Substitutions in a Minibinder Against a Putative U5 snRNP Helicase

The target, from a putative U5 small nuclear ribonucleoprotein helicase of Spirurina, has this sequence: MAHVCLEKVLWCLQATELGRIASHFYCTYETMQTYNQLLKATATEIDLFRIFSMSAEFKHIMVREEEKLELQKLAEHVPVPIKESLEESSAKVNVLLQAYISQLKLEGFALQSDMVFISQSAGRLFRALFEIVLWRGWAHLAQVCDFL

The starting 73-residue minibinder is: MSDEFENMSDEEVVEYFKEQSDELSNIFEEAKRNGKISDESAEELLSYKEVARDLIKILQALEHIFIRLKISN

Structure prediction before any mutation:
């Protein structure tokens, strides 16, 4: 009886919590759904950059043909390996964020413009992802420790 | 998860997340010490602690770049 009710309440709070986090950090609910679907307890740093790169806010960022060689070169110098194909838009976002963090020099003007846009969003998006991690830690702890 | 983030500096936000992660860890360790958590549940909670640590590292990297640019101007 009580065990079934608790699990259902925690499940309902999860959906409400994602909406609250999205509103608080000015990110789309689609991004929050993506983060929630892709984030696992076993996530590594590689996974975190990949998950970030799939944010809906970056849907307009595409790999231009003239950028492919430069992106390939940048990917060789970023601190965290890029596992996606560099022809994928998400790989470009990942590379550009890491290039920003590492202060790598970019030659393409459009590439620099994309990097600036990504960097302006990075802080709030990673904070939103962190809130999901914290909520999962608390929800799991509450589930096993009976915080009624 | 409040409007407080809108008025916090990047450094204050990182410290907030560190404090929240530490609080979770302390409660988890006490529960484990008292035998209230199975080994399987403890492993999952520890995994989320590791994810939180990686996120703090990333947020600190972003903060460091911002501070450096601010100082250079």
């Amino acid at each position: 009886m009580a065990h079934v009710c608790l699990e259902k309440v925690l499940w309902c709070l999860q959906a409400t919590e994602l909406g609250r986090i999205a509103s608080h950090f000015y990110c789309t609910y689609e991004t929050m759904q993506t983060y929630n679907q892709l984030l696992k307890a076993t996530a590594t740093e590689i996974d975190l950059f990949r998950i970030f790169s799939m944010s809906a806010e970056f849907k307009h960022i595409m790999v231009r043909e003239e950028e492919k060689l430069e992106l390939q070169k940048l990917a060789e110098h970023v601190p965290v390996p890029i596992k996606e194909s560099l022809e994928e838009s998400s790989a470009k976002v990942n590379v550009l964020l890491q290039a920003y963090i590492s202060q790598l020099k970019l030659e393409g003007f459009a590439l620099q413009s994309d990097m600036v846009f990504i960097s302006q969003s990075a802080g709030r998006l990673f904070r939103a992802l962190f809130e999901i991690v914290l909520w999962r830690g608390w929800a799991h702890l509450a589930q096993v420790c009976d915080f009624l | 998860m409040s409007d407080e983030f809108e008025n916090m500096s990047d450094e204050e936000v990182v410290e907030y997340f560190k404090e929240q992660s530490d609080e979770l860890s302390n409660i988890f360790e006490e529960a484990k010490r008292n035998g209230k958590i199975s080994d399987e549940s403890a492993e999952e909670l520890l995994s989320y602690k590791e994810v939180a640590r990686d996120l703090i590292k990333i947020l600190q990297a972003l903060e460091h770049i911002f501070i450096r640019l601010k100082i250079s101007n």

The site is mostly helical. Binder helix 3 lies along a hydrophobic surface that includes target Leu48, Phe126, Phe130 and Val133, reaching Tyr100 and Ile101. Helix 2 runs from target Arg127 to Trp138 and Leu141, while helix 1 meets target His24 and Phe25.

All structures and effects on binding described here are computational predictions, not measurements. Each candidate carries substitutions in the binder and is compared with the parent, the best design so far.

1. Leu24→Phe/Glu44→Leu scores level with the parent, which is retained. The binder adopts a different pose: position 24, in helix 2, leaves target Gly137 and Trp138 for Val144 and Leu148, while position 44, in helix 3, trades glancing contact with target Ala41 and His140 for His3 and Phe147. The added hydrophobic surface finds partners without a predicted advantage.

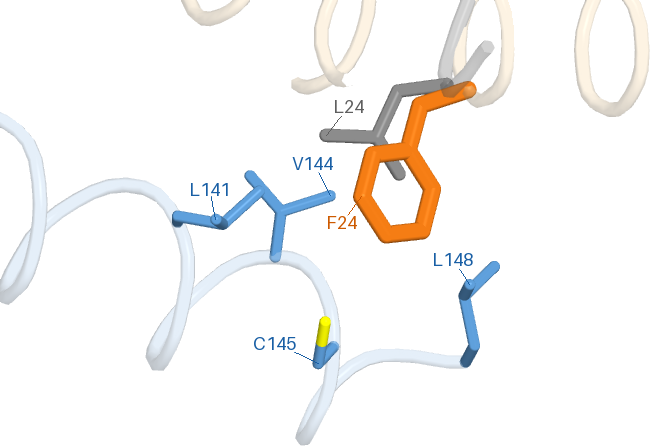
Leu24→Phe near target Val144 and Leu148, with the parent superposed on the new pose (old side chain gray, new orange, target residues blue). The close-ups each come from a single predicted structure, whose polar contacts are dashed; the discussion ignores those that don't recur across predictions.

2. Phe17→Tyr/Ile65→Val outperforms the parent in silico and replaces it. In helix 2, Tyr17 preserves the ring's packing against target Arg127, Phe130, Glu131 and Leu134 and adds a hydrogen bond to Glu131. The smaller Val65 still meets target Tyr100 and Ile101, while binder Asp10 loses its salt bridge to target Arg127. The new hydroxyl plausibly helps, but neither substitution is tested alone.

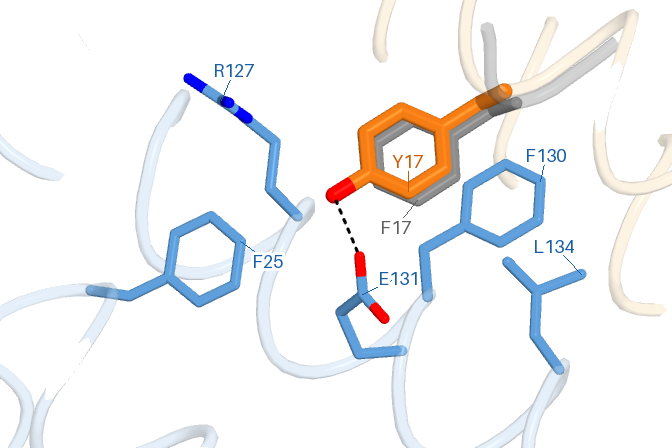
Phe17→Tyr among target Arg127, Phe130, Glu131 and Leu134.

3. Tyr48→Asn causes a large predicted loss and is discarded. The helix 3 tyrosine packs against target Ala41, Val133 and Arg136, also hydrogen-bonding to the arginine. Asparagine is probably too short and polar to replace the ring, although the candidate yields no reliable pose in which to check this.

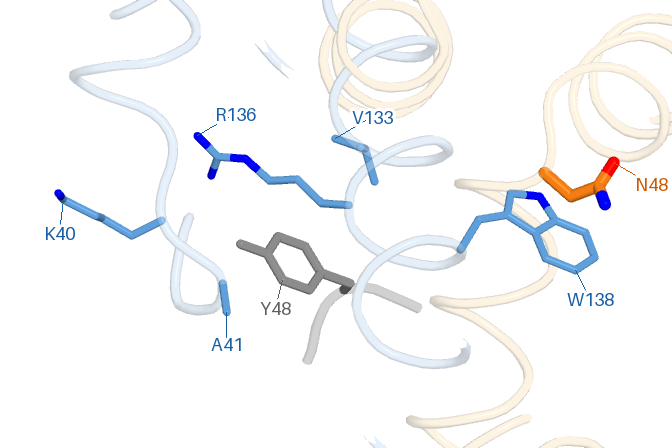
Tyr48→Asn superposed on the parent's pose, near target Ala41, Val133 and Arg136.

4. Leu55→Ile is predicted to impair binding, so leucine stays. Isoleucine keeps target Leu48, Phe126, Leu129 and Phe130 as neighbors in the middle of the interface but loses Val133, and nearby packing rearranges. Since the two residues are isomers, shape is the likely cause: branching at the β-carbon seems to fit less well.

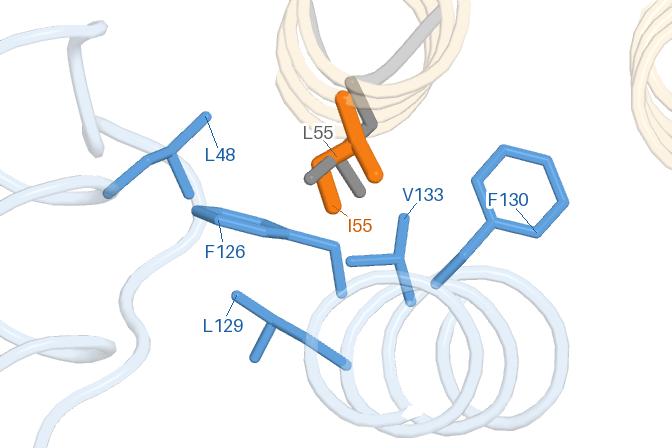
Leu55→Ile amid target Leu48, Phe126, Leu129, Phe130 and Val133.

5. Leu62→Glu/Val65→Met scores far below the parent and is dropped. Late in helix 3, Leu62 packs against target Tyr100, Ile101 and Ala122, whereas glutamate only grazes this region. Met65 loses valine's hold on target Tyr100 and Ile101. A carboxylate should be costly on such a nonpolar patch, though either substitution could contribute.

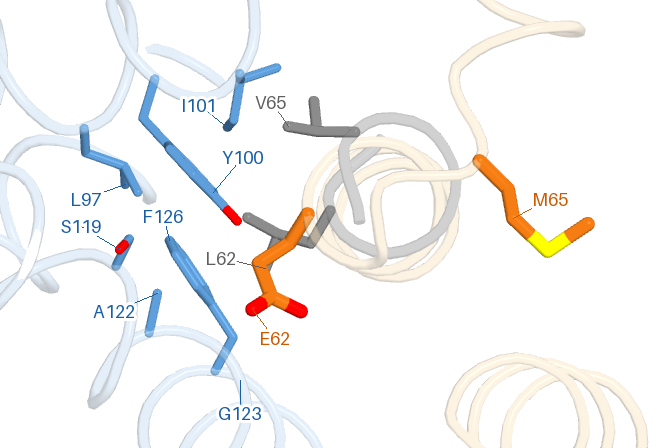
Leu62→Glu/Val65→Met beside target Tyr100, Ile101 and Ala122.

6. Ala52→Leu is predicted to stabilize the complex and is carried forward. From helix 3, alanine reaches only target Phe130; leucine extends to Val133 and Leu134, apparently filling spare hydrophobic space. The gain comes even though binder Tyr48 loses its hydrogen bond to target Arg136, suggesting that the ring's packing matters more than this bond.

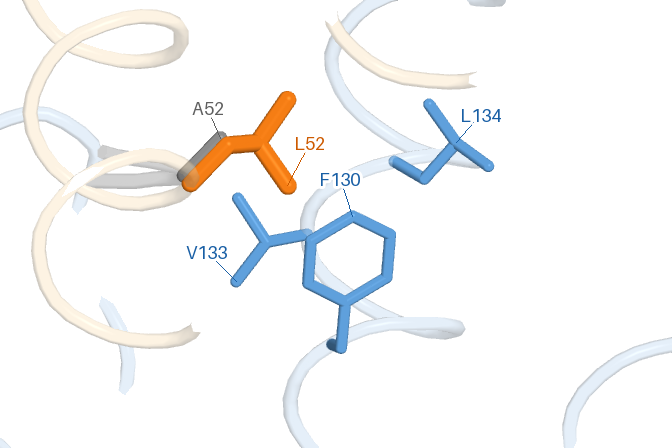
Ala52→Leu against target Phe130, Val133 and Leu134.

7. Gln20→Asn/Glu44→Ser underperforms badly in silico and is rejected. Both side chains shorten, and the binder docks differently. Position 20, in helix 2, moves from target Leu134 to Leu141, while position 44 gives up target His140 without finding a steady partner. Lost reach may be responsible, but the two effects cannot be separated.

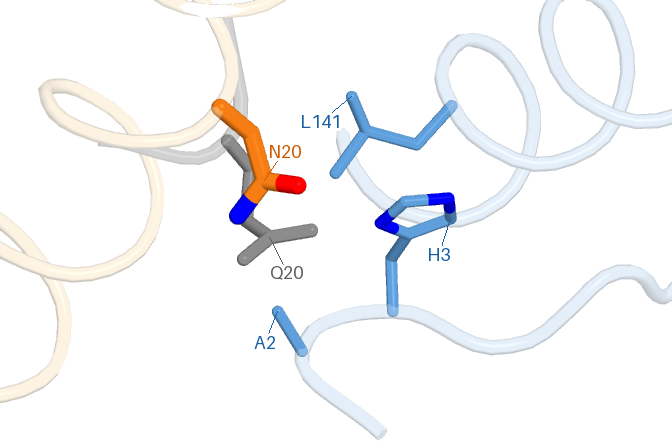
Gln20→Asn near target Ala2, His3 and Leu141, with the parent superposed on the new pose.

8. Ser2→Leu leaves predicted binding essentially unchanged and is not kept. In helix 1, serine touches target His24; leucine adds Arg20, Phe25 and Glu131, along with a backbone hydrogen bond to His24. Extra contact at this largely polar edge appears to be worth little.

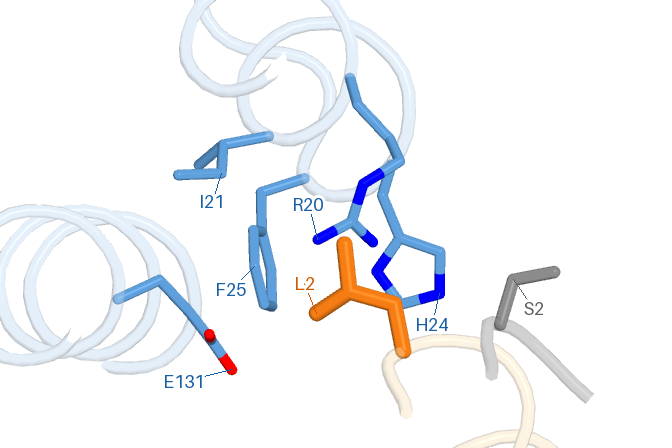
Ser2→Leu near target Arg20, His24, Phe25 and Glu131.

9. Ser47→Asp/Val51→Leu scores about the same as the parent, which stands. Both helix 3 positions keep their target partners: Ala41 for position 47, and Ala43, Leu48 and Val133 for position 51. The larger leucine is accommodated but reaches nothing new.

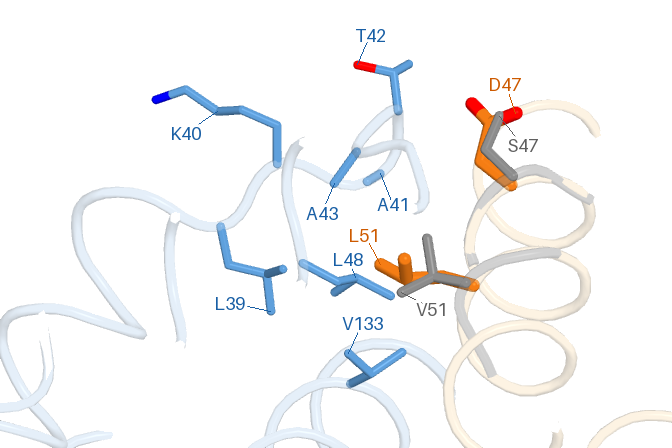
Ser47→Asp/Val51→Leu beside target Ala41, Ala43, Leu48 and Val133.

10. Leu52→Val brings a predicted loss, and leucine is retained. Valine, like the original alanine, touches target Phe130 but falls short of Val133 and Leu134. Contacts gained elsewhere do not compensate. Together, the three residues tried here suggest that this position needs reach as well as hydrophobicity.

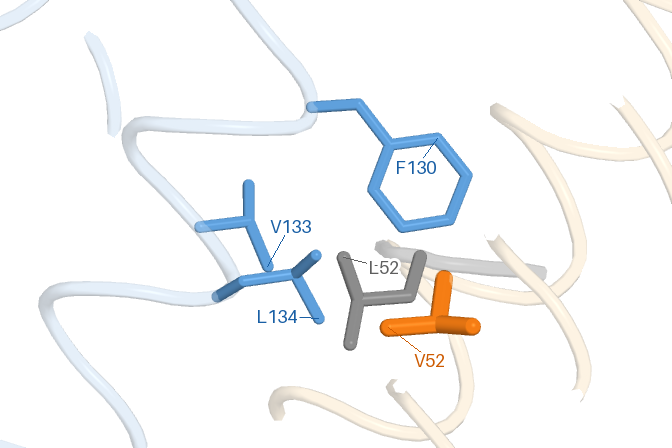
Leu52→Val facing target Phe130, Val133 and Leu134.

11. Met1→Ser makes no appreciable predicted difference and is set aside. The terminal methionine only brushes target Arg20 and Glu131, and serine makes no lasting contact, so there is probably little to lose.

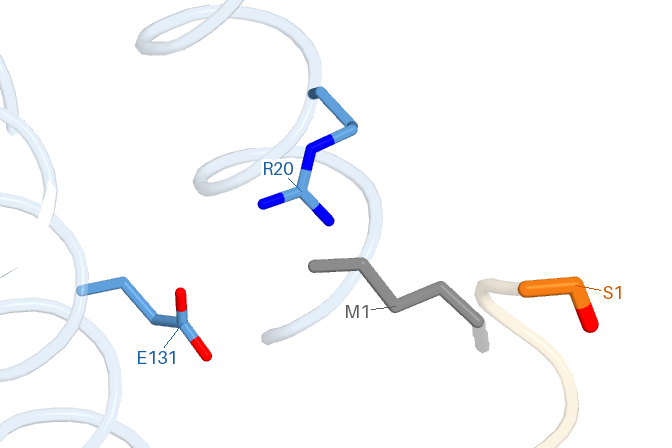
Met1→Ser near target Arg20 and Glu131.

12. Leu45→Val is predicted to destabilize the complex and is not adopted. Early in helix 3, leucine rests on target His140 and Leu141. With valine the pose shifts, leaving only faint contact with target Phe147 and Leu148, and binder Ile27, Val51 and Val65 each lose packing. Leucine's length seems to help seat the whole binder.

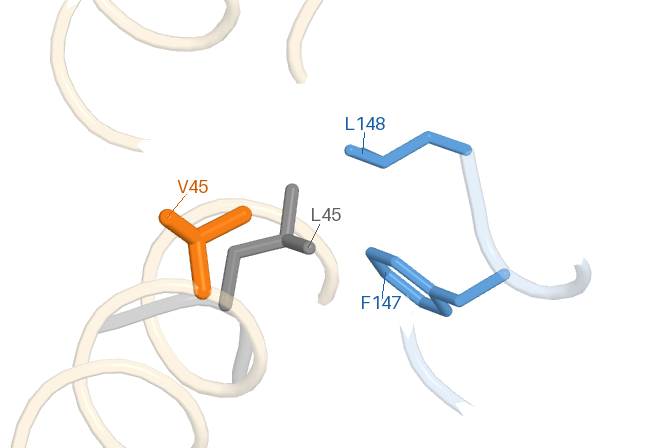
Leu45→Val near target Phe147 and Leu148, with the parent superposed on the new pose.

13. Glu44→Tyr/Phe66→Lys performs on a par with the parent in silico and is passed over. Tyr44 maintains contact with target His140 and adds Ala41, while position 66, in helix 3, merely skims target Tyr100 as either residue. Tolerance of such different chemistry suggests that both positions are peripheral.

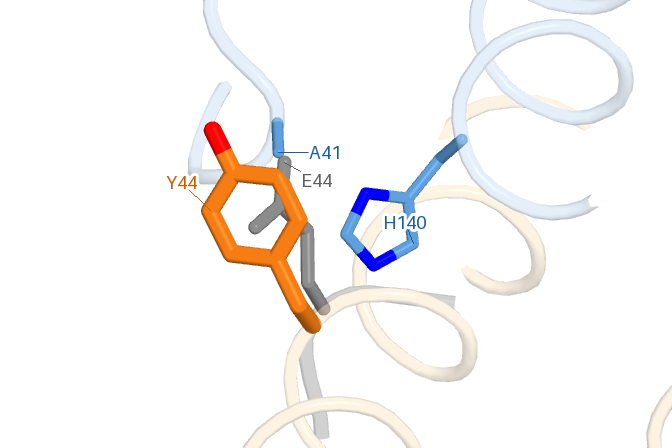
Glu44→Tyr beside target Ala41 and His140.

14. Ser2→Glu is neutral in the prediction, so serine remains. Glutamate loses the contact with target His24 and forms no steady replacement. As with leucine here, changing the contacts hardly moves the outcome.

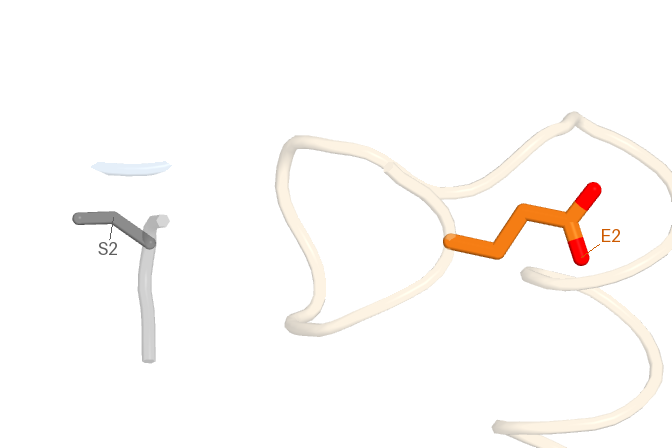
Ser2→Glu with the parent superposed on the new pose and no target residue close enough to draw.

15. Lys36→Leu/Tyr48→Asn is predicted to impair binding severely and is discarded. In the loop before helix 3, position 36 loses its marginal contact with target Val144. The pose changes, and position 48 abandons target Ala41, Arg136 and Gly137 for His140 and Val144, hydrogen-bonding to the histidine. Because Tyr48→Asn alone scored far below an earlier parent, losing the ring is the likelier cause.

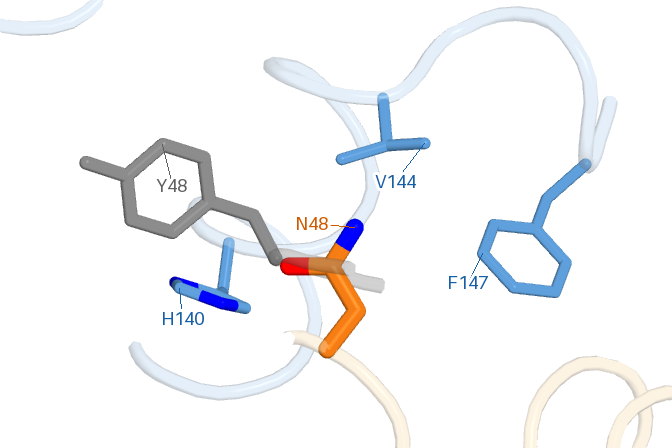
Tyr48→Asn near target His140, Val144 and Phe147, with the parent superposed on the new pose.

16. Ser47→Glu produces neither a clear predicted gain nor a loss, and the parent is kept. Glutamate touches target Ala41 just as serine does, and binder Ser41 gains a backbone hydrogen bond to target His140 without evident benefit. As with aspartate, the charge is tolerated, presumably because it can face solvent.

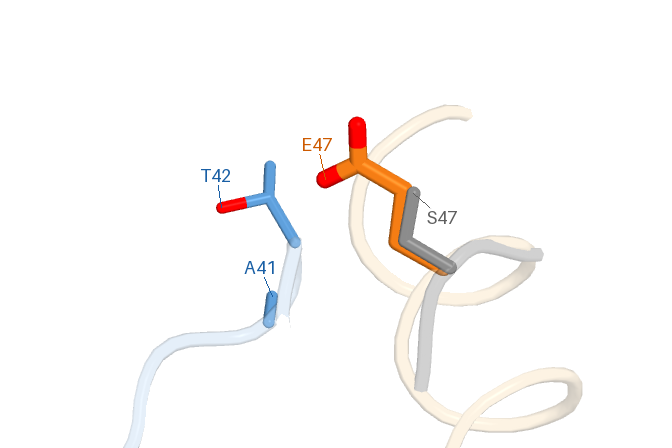
Ser47→Glu beside target Ala41 and Thr42.

The best design is candidate 6, which carries Phe17→Tyr/Ala52→Leu/Ile65→Val and scores far above the starting binder, with a confidently predicted interface: MSDEFENMSDEEVVEYYKEQSDELSNIFEEAKRNGKISDESAEELLSYKEVLRDLIKILQALEHVFIRLKISN

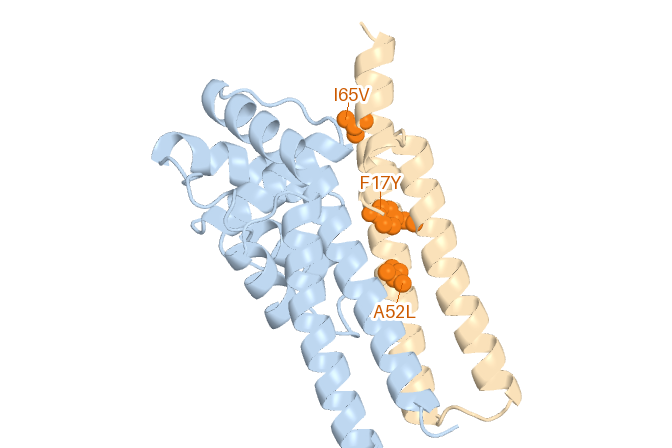
The final complex, with the target pale blue, the binder pale orange and side chains that differ from the start as orange spheres.

Against this target, the predictions favor a well-fitted hydrophobic face on binder helix 3. Leucine is preferred at position 45 against target His140 and Leu141, at 52 against Phe130, Val133 and Leu134, and at 55 in the central patch around Phe126 and Phe130. Tyrosine suits position 48, with its ring against target Ala41 and Arg136. Paired substitutions give less certain support for leucine at 62 and valine at 65, by target Tyr100 and Ile101, and for tyrosine at 17, hydrogen-bonded to target Glu131.

The predictions disfavor replacing the leucines at binder positions 45, 52 and 55 with β-branched residues, or the ring at 48 with a small polar side chain. Charge at 62 and shortening 20 and 44 together also look unfavorable. Positions 1, 2 and 47 tolerate the substitutions tried but offer no predicted gain.